The site on this target, a NIPSNAP domain-containing protein from Pseudomonadota, poses a problem of mixed chemistry. Across its helices and strands, charged groups and glutamine amides lie among aromatic and aliphatic side chains. A binder must cover the nonpolar surface while compensating the polar groups for the water it displaces.

The target sequence, possibly one domain of the full protein: MIVEMRTYSLTPGSVSKWLRLYEEKGFPVHKEILGNLIGYFHTEIGDVNEVIHMWGYESFEDRQQRRAQLAKHADWQAFLADALPILQTQQIKILSCATFSPIR

The starting binder, a nanobody: QVQLQESGGGLVQPGGSLRLSCAASGSTFSIDDAGWYRQAPGKQRELVAAIISDGSTKYADSVKGRFTISRDNAKNTVYLQMNSLKPEDTAVYYCTADLIFLDAAYWGQGTQVTVSS

Here is the predicted structure of the unmutated complex.
């Protein structure tokens, strides 16, 4: 399993708005198509305008195939139209699991 | 609508070179992560090369030292420079890319590369 970690910086003060928008419009289709949400977090102390989310895939090709299905989905496109004005930056890391990790 | 268009495929002799291009259109957002896959007849599609948002790269062992992936964000284009081509490199080559912020992936239609005497 590979794990994608996505870190978004949002417009200041927007975390609660983002989480509500995502839960209502983005999460159902995102979860249905990607299938393996590892965790979805927001910063309590530190860079407080950030969300961090992690998704598991079987392979790089599995990631691209699922994400291509997501790209074509009308609900995802509608979510993005509402979400894009809130996003400021993103950072992405593709991770391998250590053998001792409880998630592997 | 986002579209990826490959170009630069064709027929080449063993030892020759080709440069594949993959241009993204239909969005104002830049290519973030990108990769090239290939599929030979009767075989499964395999990863050839990938480039991540920070510029780090990954290559299949069979192409290391011969192929170079690169990205030109000003042109919204990804390249695969293929040197020292072998008959075993014959395949349809597919571009895939993510655009920044869209959190989704896109695929091109493929371009044929044939390495033959």
């Amino acid at each position: 399993m590979i794990v994608e970690m996505r870190t978004y910086s949002l417009t200041p003060g927007s975390v609660s708005k983002w989480l509500r928008l995502y839960e209502e419009k983005g999460f159902p289709v995102h979860k249905e198509i990607l299938g393996n949400l590892i965790g979805y977090f927001h910063t309590e102390i530190g860079d407080v305008n950030e969300v961090i989310h992690m998704w598991g895939y079987e392979s790089f090709e599995d990631r691209q195939q699922r994400r291509a299905q997501l790209a074509k989905h009308a609900d995802w496109q509608a979510f993005l139209a509402d979400a894009l004005p809130i996003l400021q930056t993103q950072q992405i890391k593709i991770l391998s699991c250590a053998t001792f990790s409880p998630i592997r | 609508q986002v579209q990826l268009q490959e170009s630069g495929g064709g027929l080449v002799q063993p030892g020759g070179s080709l440069r594949l291009s993959c241009a993204a259109s239909g969005s104002t957002f830049s290519i973030d992560d990108a990769g090239w896959y290939r599929q030979a007849p009767g075989k499964q599609r395999e990863l050839v090369a990938a480039i991540i948002s920070d510029g780090s790269t990954k290559y299949a062992d069979s192409v290391k030292g011969r192929f170079t992936i690169s990205r030109d964000n000003a042109k919204n284009t990804v390249y695969l420079q293929m040197n020292s081509l072998k008959p075993e490199d014959t395949a349809v080559y597919y571009c895939t890319a993510d655009l920044i912020f869209l959190d989704a992936a896109y695929w091109g239609q493929g371009t044929q590369v044939t390495v033959s005497s």

All structures here are computed, and every statement about binding is a prediction drawn from a modeled interface, not a measurement. Residues are numbered sequentially along each chain, without an antibody numbering scheme. Each trial makes one or two swaps in the template, the best binder so far.

## Trial 1: positions 101 and 102

Leucine in place of Phe101 and serine in place of Leu102, both in CDR3, give a far poorer predicted binder. In the template, Phe101 lies against the target's Leu84 and Leu87 through Gln90, while Leu102 touches its Leu80 and Leu84. The variant has no reliable pose. Lost nonpolar surface is a plausible cause, though the swaps cannot be judged separately.

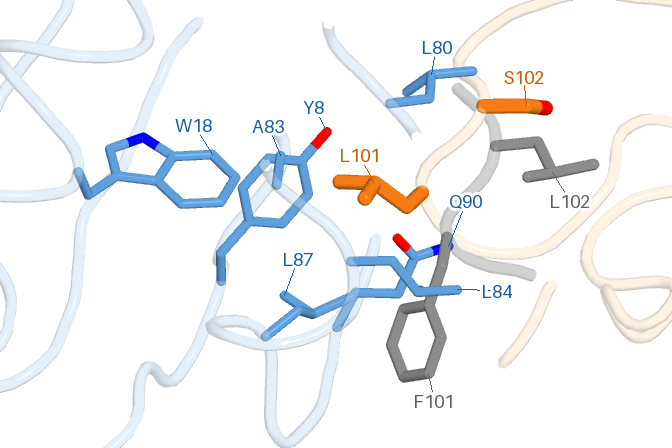
Leucine in place of Phe101 and serine in place of Leu102 near the target's Leu80, Leu84 and Leu87, with old side chains gray, new ones orange and target residues blue. Throughout, dashed lines are the polar contacts of just the one model drawn; only those that persist from model to model count as bonds in the text.

## Trial 2: positions 100 and 103

With leucine in place of Ile100 and glycine in place of Asp103, both in CDR3, predicted binding is improved. Leu100 rests on the target's Gln90, as isoleucine did. Asp103 formed salt bridges to the target's Arg6 and Arg67 and hydrogen bonds to its Tyr8 and His30; glycine offers only a backbone hydrogen bond to Arg67. The contacts do not explain the gain, although burying a carboxylate can cost more than its partners repay. Both swaps enter the template.

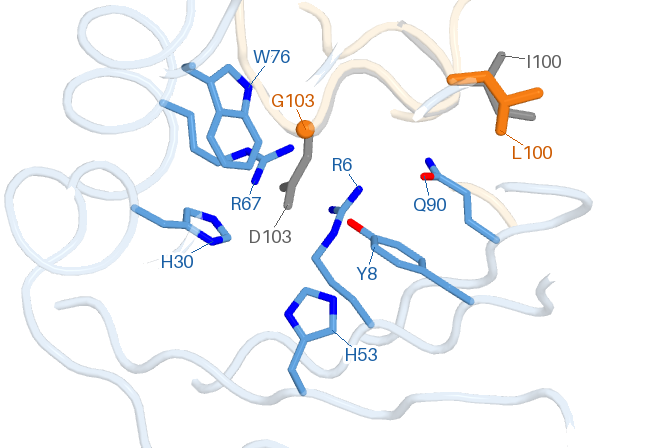
Leucine in place of Ile100 and glycine in place of Asp103, with the target's Arg6, Tyr8, His30, Arg67 and Gln90.

## Trial 3: position 101

Tyrosine in place of Phe101 is predicted to impair binding. The ring still meets the target's Leu87, Thr89 and Gln90, and a hydrogen bond forms to the backbone of its Gln88. However, the binder's backbone hydrogen bond to Gln90 disappears, suggesting that accommodating the hydroxyl disturbs the loop's fit. Phenylalanine stays.

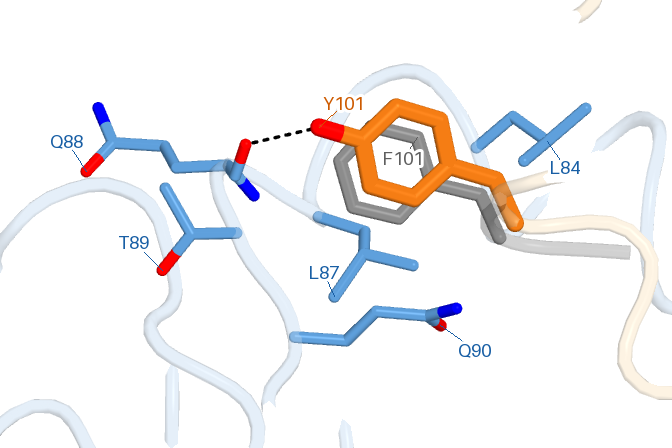
Tyrosine in place of Phe101, beside the target's Leu84 and Leu87 through Gln90.

## Trial 4: position 33

Tyrosine in place of Asp33, in CDR1, makes a better predicted binder. Aspartate formed a salt bridge with the target's Arg63 but sat near its like-charged Glu4. Tyrosine gives up that bridge, escapes the repulsion and lies against the target's Phe60, Gln64 and Ile94. The binder's Phe101 also regains a contact with the target's Leu84 that lapsed in trial 2. A large, neutral ring appears to suit this partly nonpolar surface, and Tyr33 is carried forward.

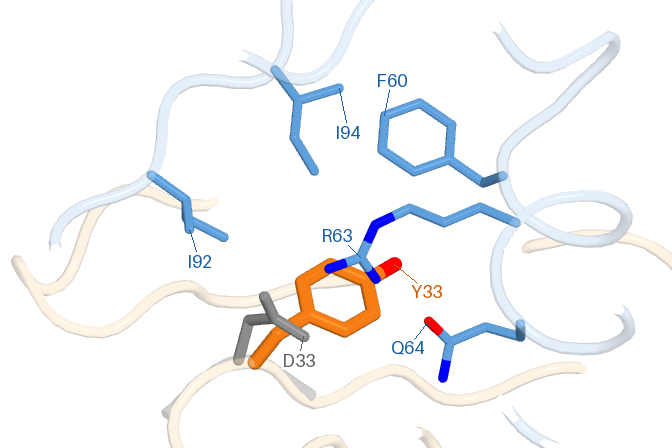
Tyrosine in place of Asp33, among the target's Phe60, Arg63, Gln64, Ile92 and Ile94.

## Trial 5: position 52

With alanine in place of Ile52, in CDR2, predicted binding is greatly reduced. Isoleucine only grazed the target's Ile92, and alanine makes no lasting contact. The damage shows elsewhere: the binder's Tyr33 leaves the target's Ile94, its Leu47 leaves Phe60, and its Asp98 loses the salt bridge to Arg67. Ile52 may therefore brace the binding surface, and it is retained.

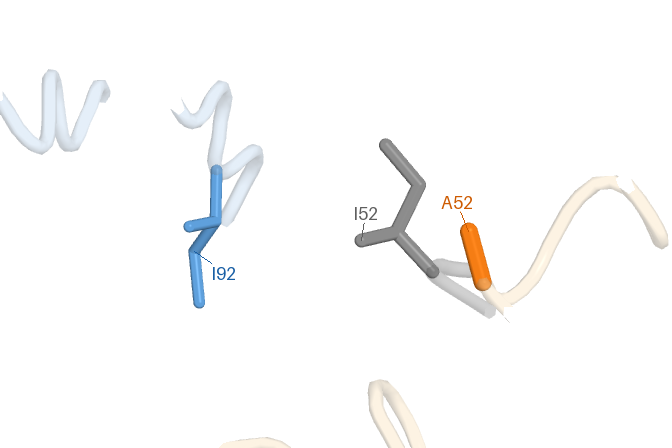
Alanine in place of Ile52, opposite the target's Ile92.

## Trial 6: positions 32 and 99

Isoleucine in place of Asp32 in CDR1, together with methionine in place of Leu99 in CDR3, is predicted to improve binding. Aspartate merely brushed the target's Gln90 and Ile92, whereas isoleucine settles against Gln90, and the binder's Tyr33 gains contact with the target's Arg63. Neither residue at position 99 touches the target consistently. The contacts point toward position 32, but an indirect contribution from methionine remains possible. Both swaps join the template.

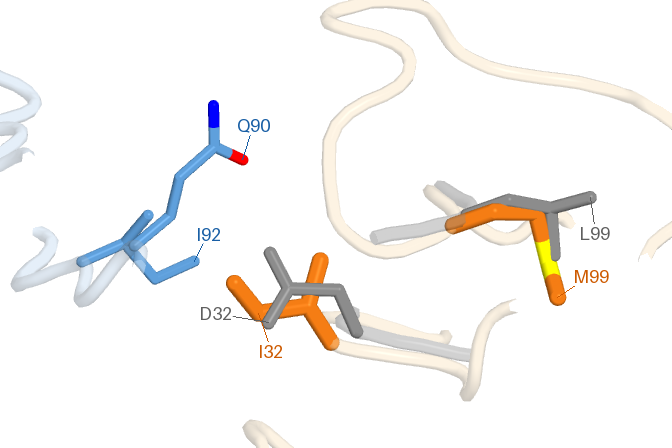
Isoleucine in place of Asp32 and methionine in place of Leu99, with the target's Gln90 and Ile92.

## Trial 7: positions 98 and 101

Serine in place of Asp98 and histidine in place of Phe101 are predicted to impair binding severely. In the template, Asp98 of CDR3 pairs with the target's Arg63 and Arg67 and hydrogen-bonds to its Gln64. Serine cannot supply that charge, and histidine brings a smaller, polar ring to the target's Leu84 and Leu87. Either change could explain why no dependable pose emerges.

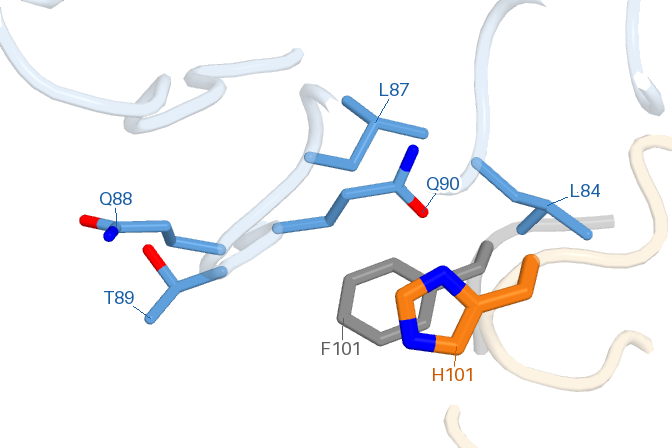
Histidine in place of Phe101, laid onto the template's pose beside the target's Leu84 and Leu87 through Gln90.

## Trial 8: positions 101 and 105

Leucine in place of Phe101, this time with phenylalanine in place of Ala105 in CDR3, yields a much poorer predicted binder. Ala105 sits against the target's Gln64 and Arg67, its backbone hydrogen-bonded to that of Arg67, so a ring may not fit there. Leucine also lacks the flat face of Phe101. With the pose uncertain, neither explanation can be singled out.

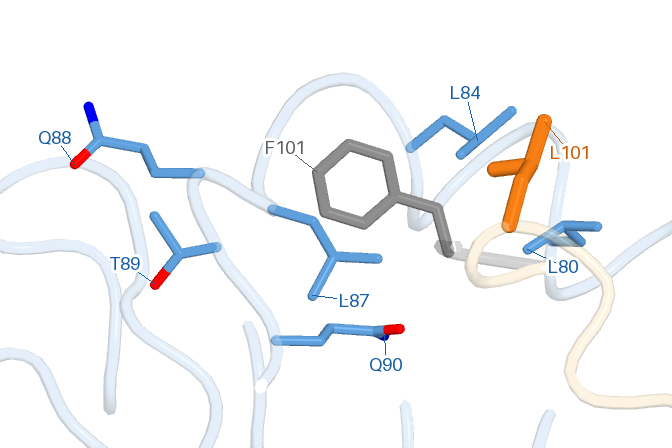
Leucine in place of Phe101, overlaid on the template's pose near the target's Leu80, Leu84, Leu87 and Gln90.

## Trial 9: position 33

Predicted binding is sharply reduced by histidine in place of Tyr33. Where tyrosine spanned the target's Phe60, Arg63, Gln64 and Ile94, histidine only skims Arg63 and Ile92. The binder's framework Tyr37 also loses its hold on the target's Phe60. Aromatic character alone seems insufficient, and tyrosine's reach and broader nonpolar face probably matter.

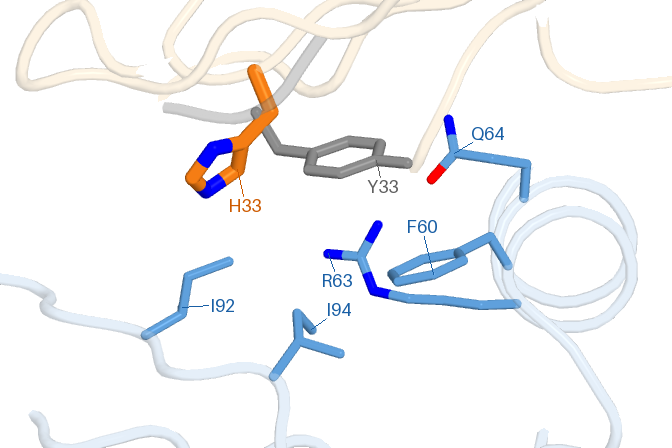
Histidine in place of Tyr33, with the target's Phe60, Arg63, Gln64, Ile92 and Ile94.

## Trial 10: positions 52 and 103

The variant with tyrosine in place of Ile52 and leucine in place of Gly103 is a far poorer predicted binder. Leu103 reaches the target's Tyr8, Trp76, Leu80 and Leu87, much more than glycine touched. But Tyr52 loses isoleucine's contact with the target's Ile92, and the binder's Tyr33 slips off Arg63 and Ile94. The partial resemblance to trial 5 suggests trouble at position 52, leaving the effect of Leu103 unresolved.

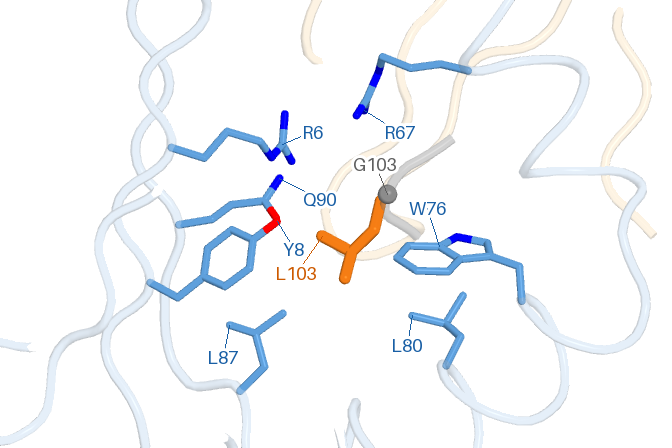
Leucine in place of Gly103, among the target's Tyr8, Arg67, Trp76, Leu80 and Leu87.

## Trial 11: positions 97 and 102

With leucine in place of Ala97 and phenylalanine in place of Leu102, both in CDR3, predicted binding is much reduced. Position 97 remains at the fringe of the target's Gln64. Phe102 loses the backbone hydrogen bond that leucine made to the target's Trp76, and the binder's Phe29 leaves the target's Leu84. Extra bulk at either position may distort the loop.

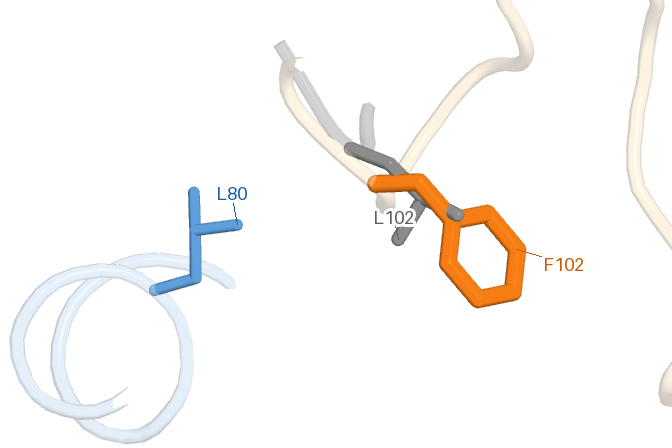
Phenylalanine in place of Leu102, near the target's Leu80.

## Trial 12: positions 28 and 33

Serine in place of Thr28 and isoleucine in place of Tyr33, both in CDR1, are predicted to impair binding. Position 28 has no persistent target contact before or after. Ile33 meets the target's Ile92 but abandons everything tyrosine covered, and the binder's Asp98 now lies near the target's like-charged Glu4. Position 33 is the likelier cause, which suggests that hydrophobicity cannot replace the ring's shape.

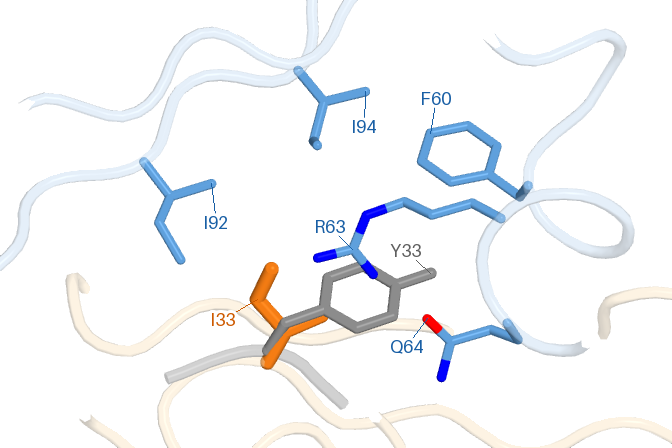
Isoleucine in place of Tyr33, with the target's Phe60, Arg63, Gln64, Ile92 and Ile94.

## Trial 13: positions 32 and 100

Aspartate in place of Ile32 and arginine in place of Leu100 produce a poorer predicted binder. Arg100 keeps the contact with the target's Gln90 and adds a hydrogen bond to its backbone. The restored Asp32, however, makes only glancing contact, and the binder's Tyr33 loses the target's Arg63, reversing the gains of trial 6. Neither new charge forms a salt bridge with the target, so either may carry an unrepaid cost.

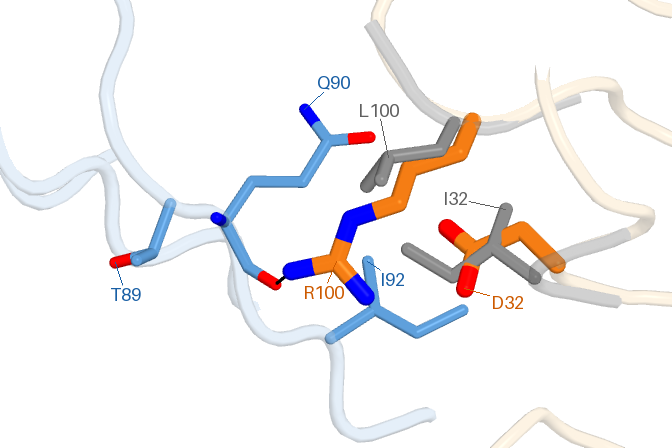
Aspartate in place of Ile32 and arginine in place of Leu100, beside the target's Thr89, Gln90 and Ile92.

## Trial 14: position 32

Leucine in place of Ile32 leaves predicted binding essentially unchanged. The contact moves from the target's Gln90 to its Ile92, while the binder's Tyr33 loses Arg63 and its Asp98 loses the salt bridge to Arg67. Position 32 appears to accept either aliphatic shape despite these adjustments. The template keeps isoleucine.

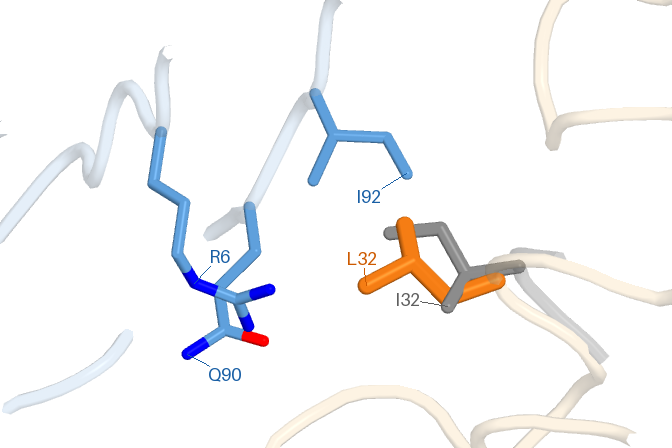
Leucine in place of Ile32, with the target's Arg6, Gln90 and Ile92.

## Trial 15: positions 52 and 100

Phenylalanine in place of Ile52, paired with arginine in place of Leu100, is predicted to impair binding greatly. Phe52 touches the target's Phe60 instead of Ile92, and Arg100 scarcely reaches its Gln90. The binder's Tyr33 again parts from the target's Arg63 and Ile94. Although arginine may contribute, every replacement of Ile52 has cost Tyr33 its contact with Ile94, consistent with a supporting role for isoleucine.

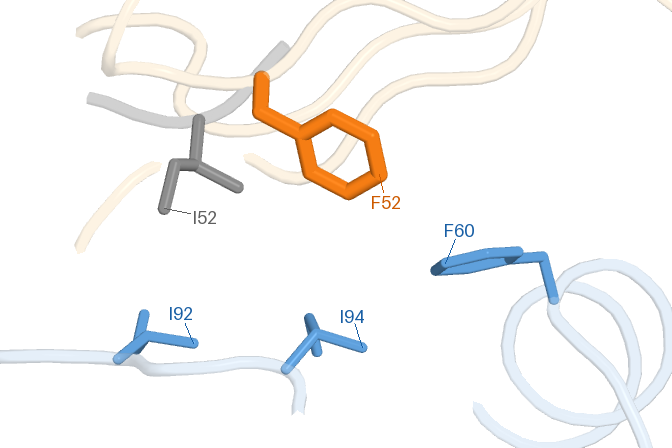
Phenylalanine in place of Ile52, near the target's Phe60, Ile92 and Ile94.

## Trial 16: position 33

With glutamate in place of Tyr33, predicted binding is reduced. Glutamate forms salt bridges with the target's Arg63 and Arg67 but, like the original aspartate, approaches its Glu4. The pose shifts, pulling the binder's Tyr37 off the target's Phe60 and its Arg45 off Glu61. The new ion pairs apparently do not make up for the repulsion and lost packing.

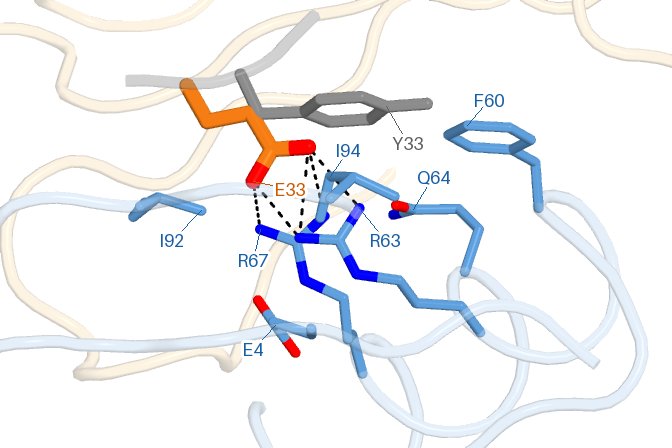
Glutamate in place of Tyr33, with the target's Glu4, Phe60, Arg63 and Arg67.

## Trial 17: position 96

Leucine in place of Thr96, at the base of CDR3, gives a far poorer predicted binder. Threonine both nestles against the target's Gln64 and hydrogen-bonds to it. Leucine is larger and has no hydroxyl, so it may crowd the amide while denying it a partner. No trustworthy pose is available to show which matters more.

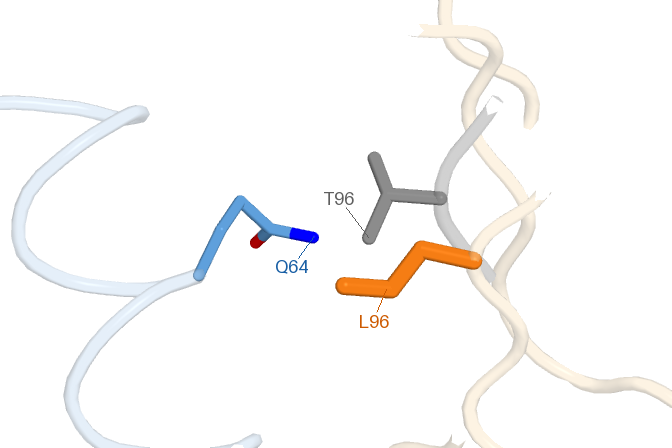
Leucine in place of Thr96, next to the target's Gln64.

## Trial 18: positions 33 and 98

Predicted binding is greatly reduced with asparagine in place of Tyr33 and alanine in place of Asp98. These swaps remove both the ring that covered the target's Phe60 and Ile94 and the carboxylate that paired with its Arg63 and Arg67. The variant finds no convincing pose. As in trial 7, Asp98 changes alongside another interface residue, so its own importance remains an inference.

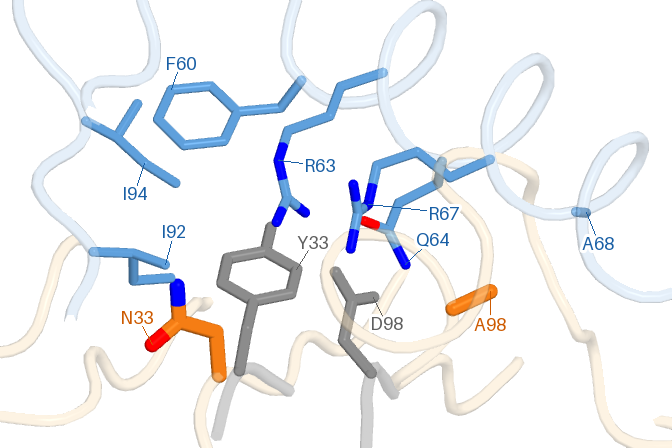
Asparagine in place of Tyr33 and alanine in place of Asp98, laid onto the template's pose near the target's Phe60, Arg63, Gln64 and Arg67.

## What the target asks of a binder

The best design is the template established in trial 6, carrying Ile32, Tyr33, Met99, Leu100 and Gly103. It is a far better predicted binder than the starting nanobody, and its interface is modeled with confidence.

Its sequence: QVQLQESGGGLVQPGGSLRLSCAASGSTFSIIYAGWYRQAPGKQRELVAAIISDGSTKYADSVKGRFTISRDNAKNTVYLQMNSLKPEDTAVYYCTADMLFLGAAYWGQGTQVTVSS

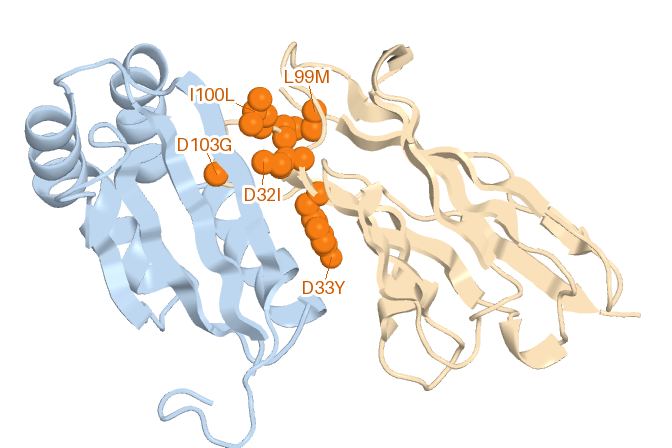
The whole final complex, with the target pale blue, the binder pale orange and side chains that differ from the start shown as orange spheres.

The predictions favor two aromatic anchors on the binder: tyrosine at 33, across the target's Phe60, Arg63, Gln64 and Ile94, and phenylalanine at 101, along the stretch from its Leu84 to Gln90. They also favor isoleucine at 52, apparently as a brace, and isoleucine or leucine at 32. Leu100 and Gly103 are supported as a pair, and Met99 only in company with Ile32.

The polar part of the site appears to want a small hydrogen-bonding residue at binder position 96 for the target's Gln64 and, less certainly, a carboxylate at 98 for its Arg63 and Arg67. The binder's Leu102 and Ala105 hold backbone hydrogen bonds to the target's Trp76 and Arg67, while its framework Tyr37, Arg45 and Leu47 cover the target's Phe60 and Glu61.

The predictions argue against an acidic or smaller residue at 33, a hydroxyl on the ring at 101, leucine at 96, and shrinking position 52 or, probably, enlarging it. Above all, they favor close, well-supported packing over added salt bridges or hydrogen bonds that disturb the fit.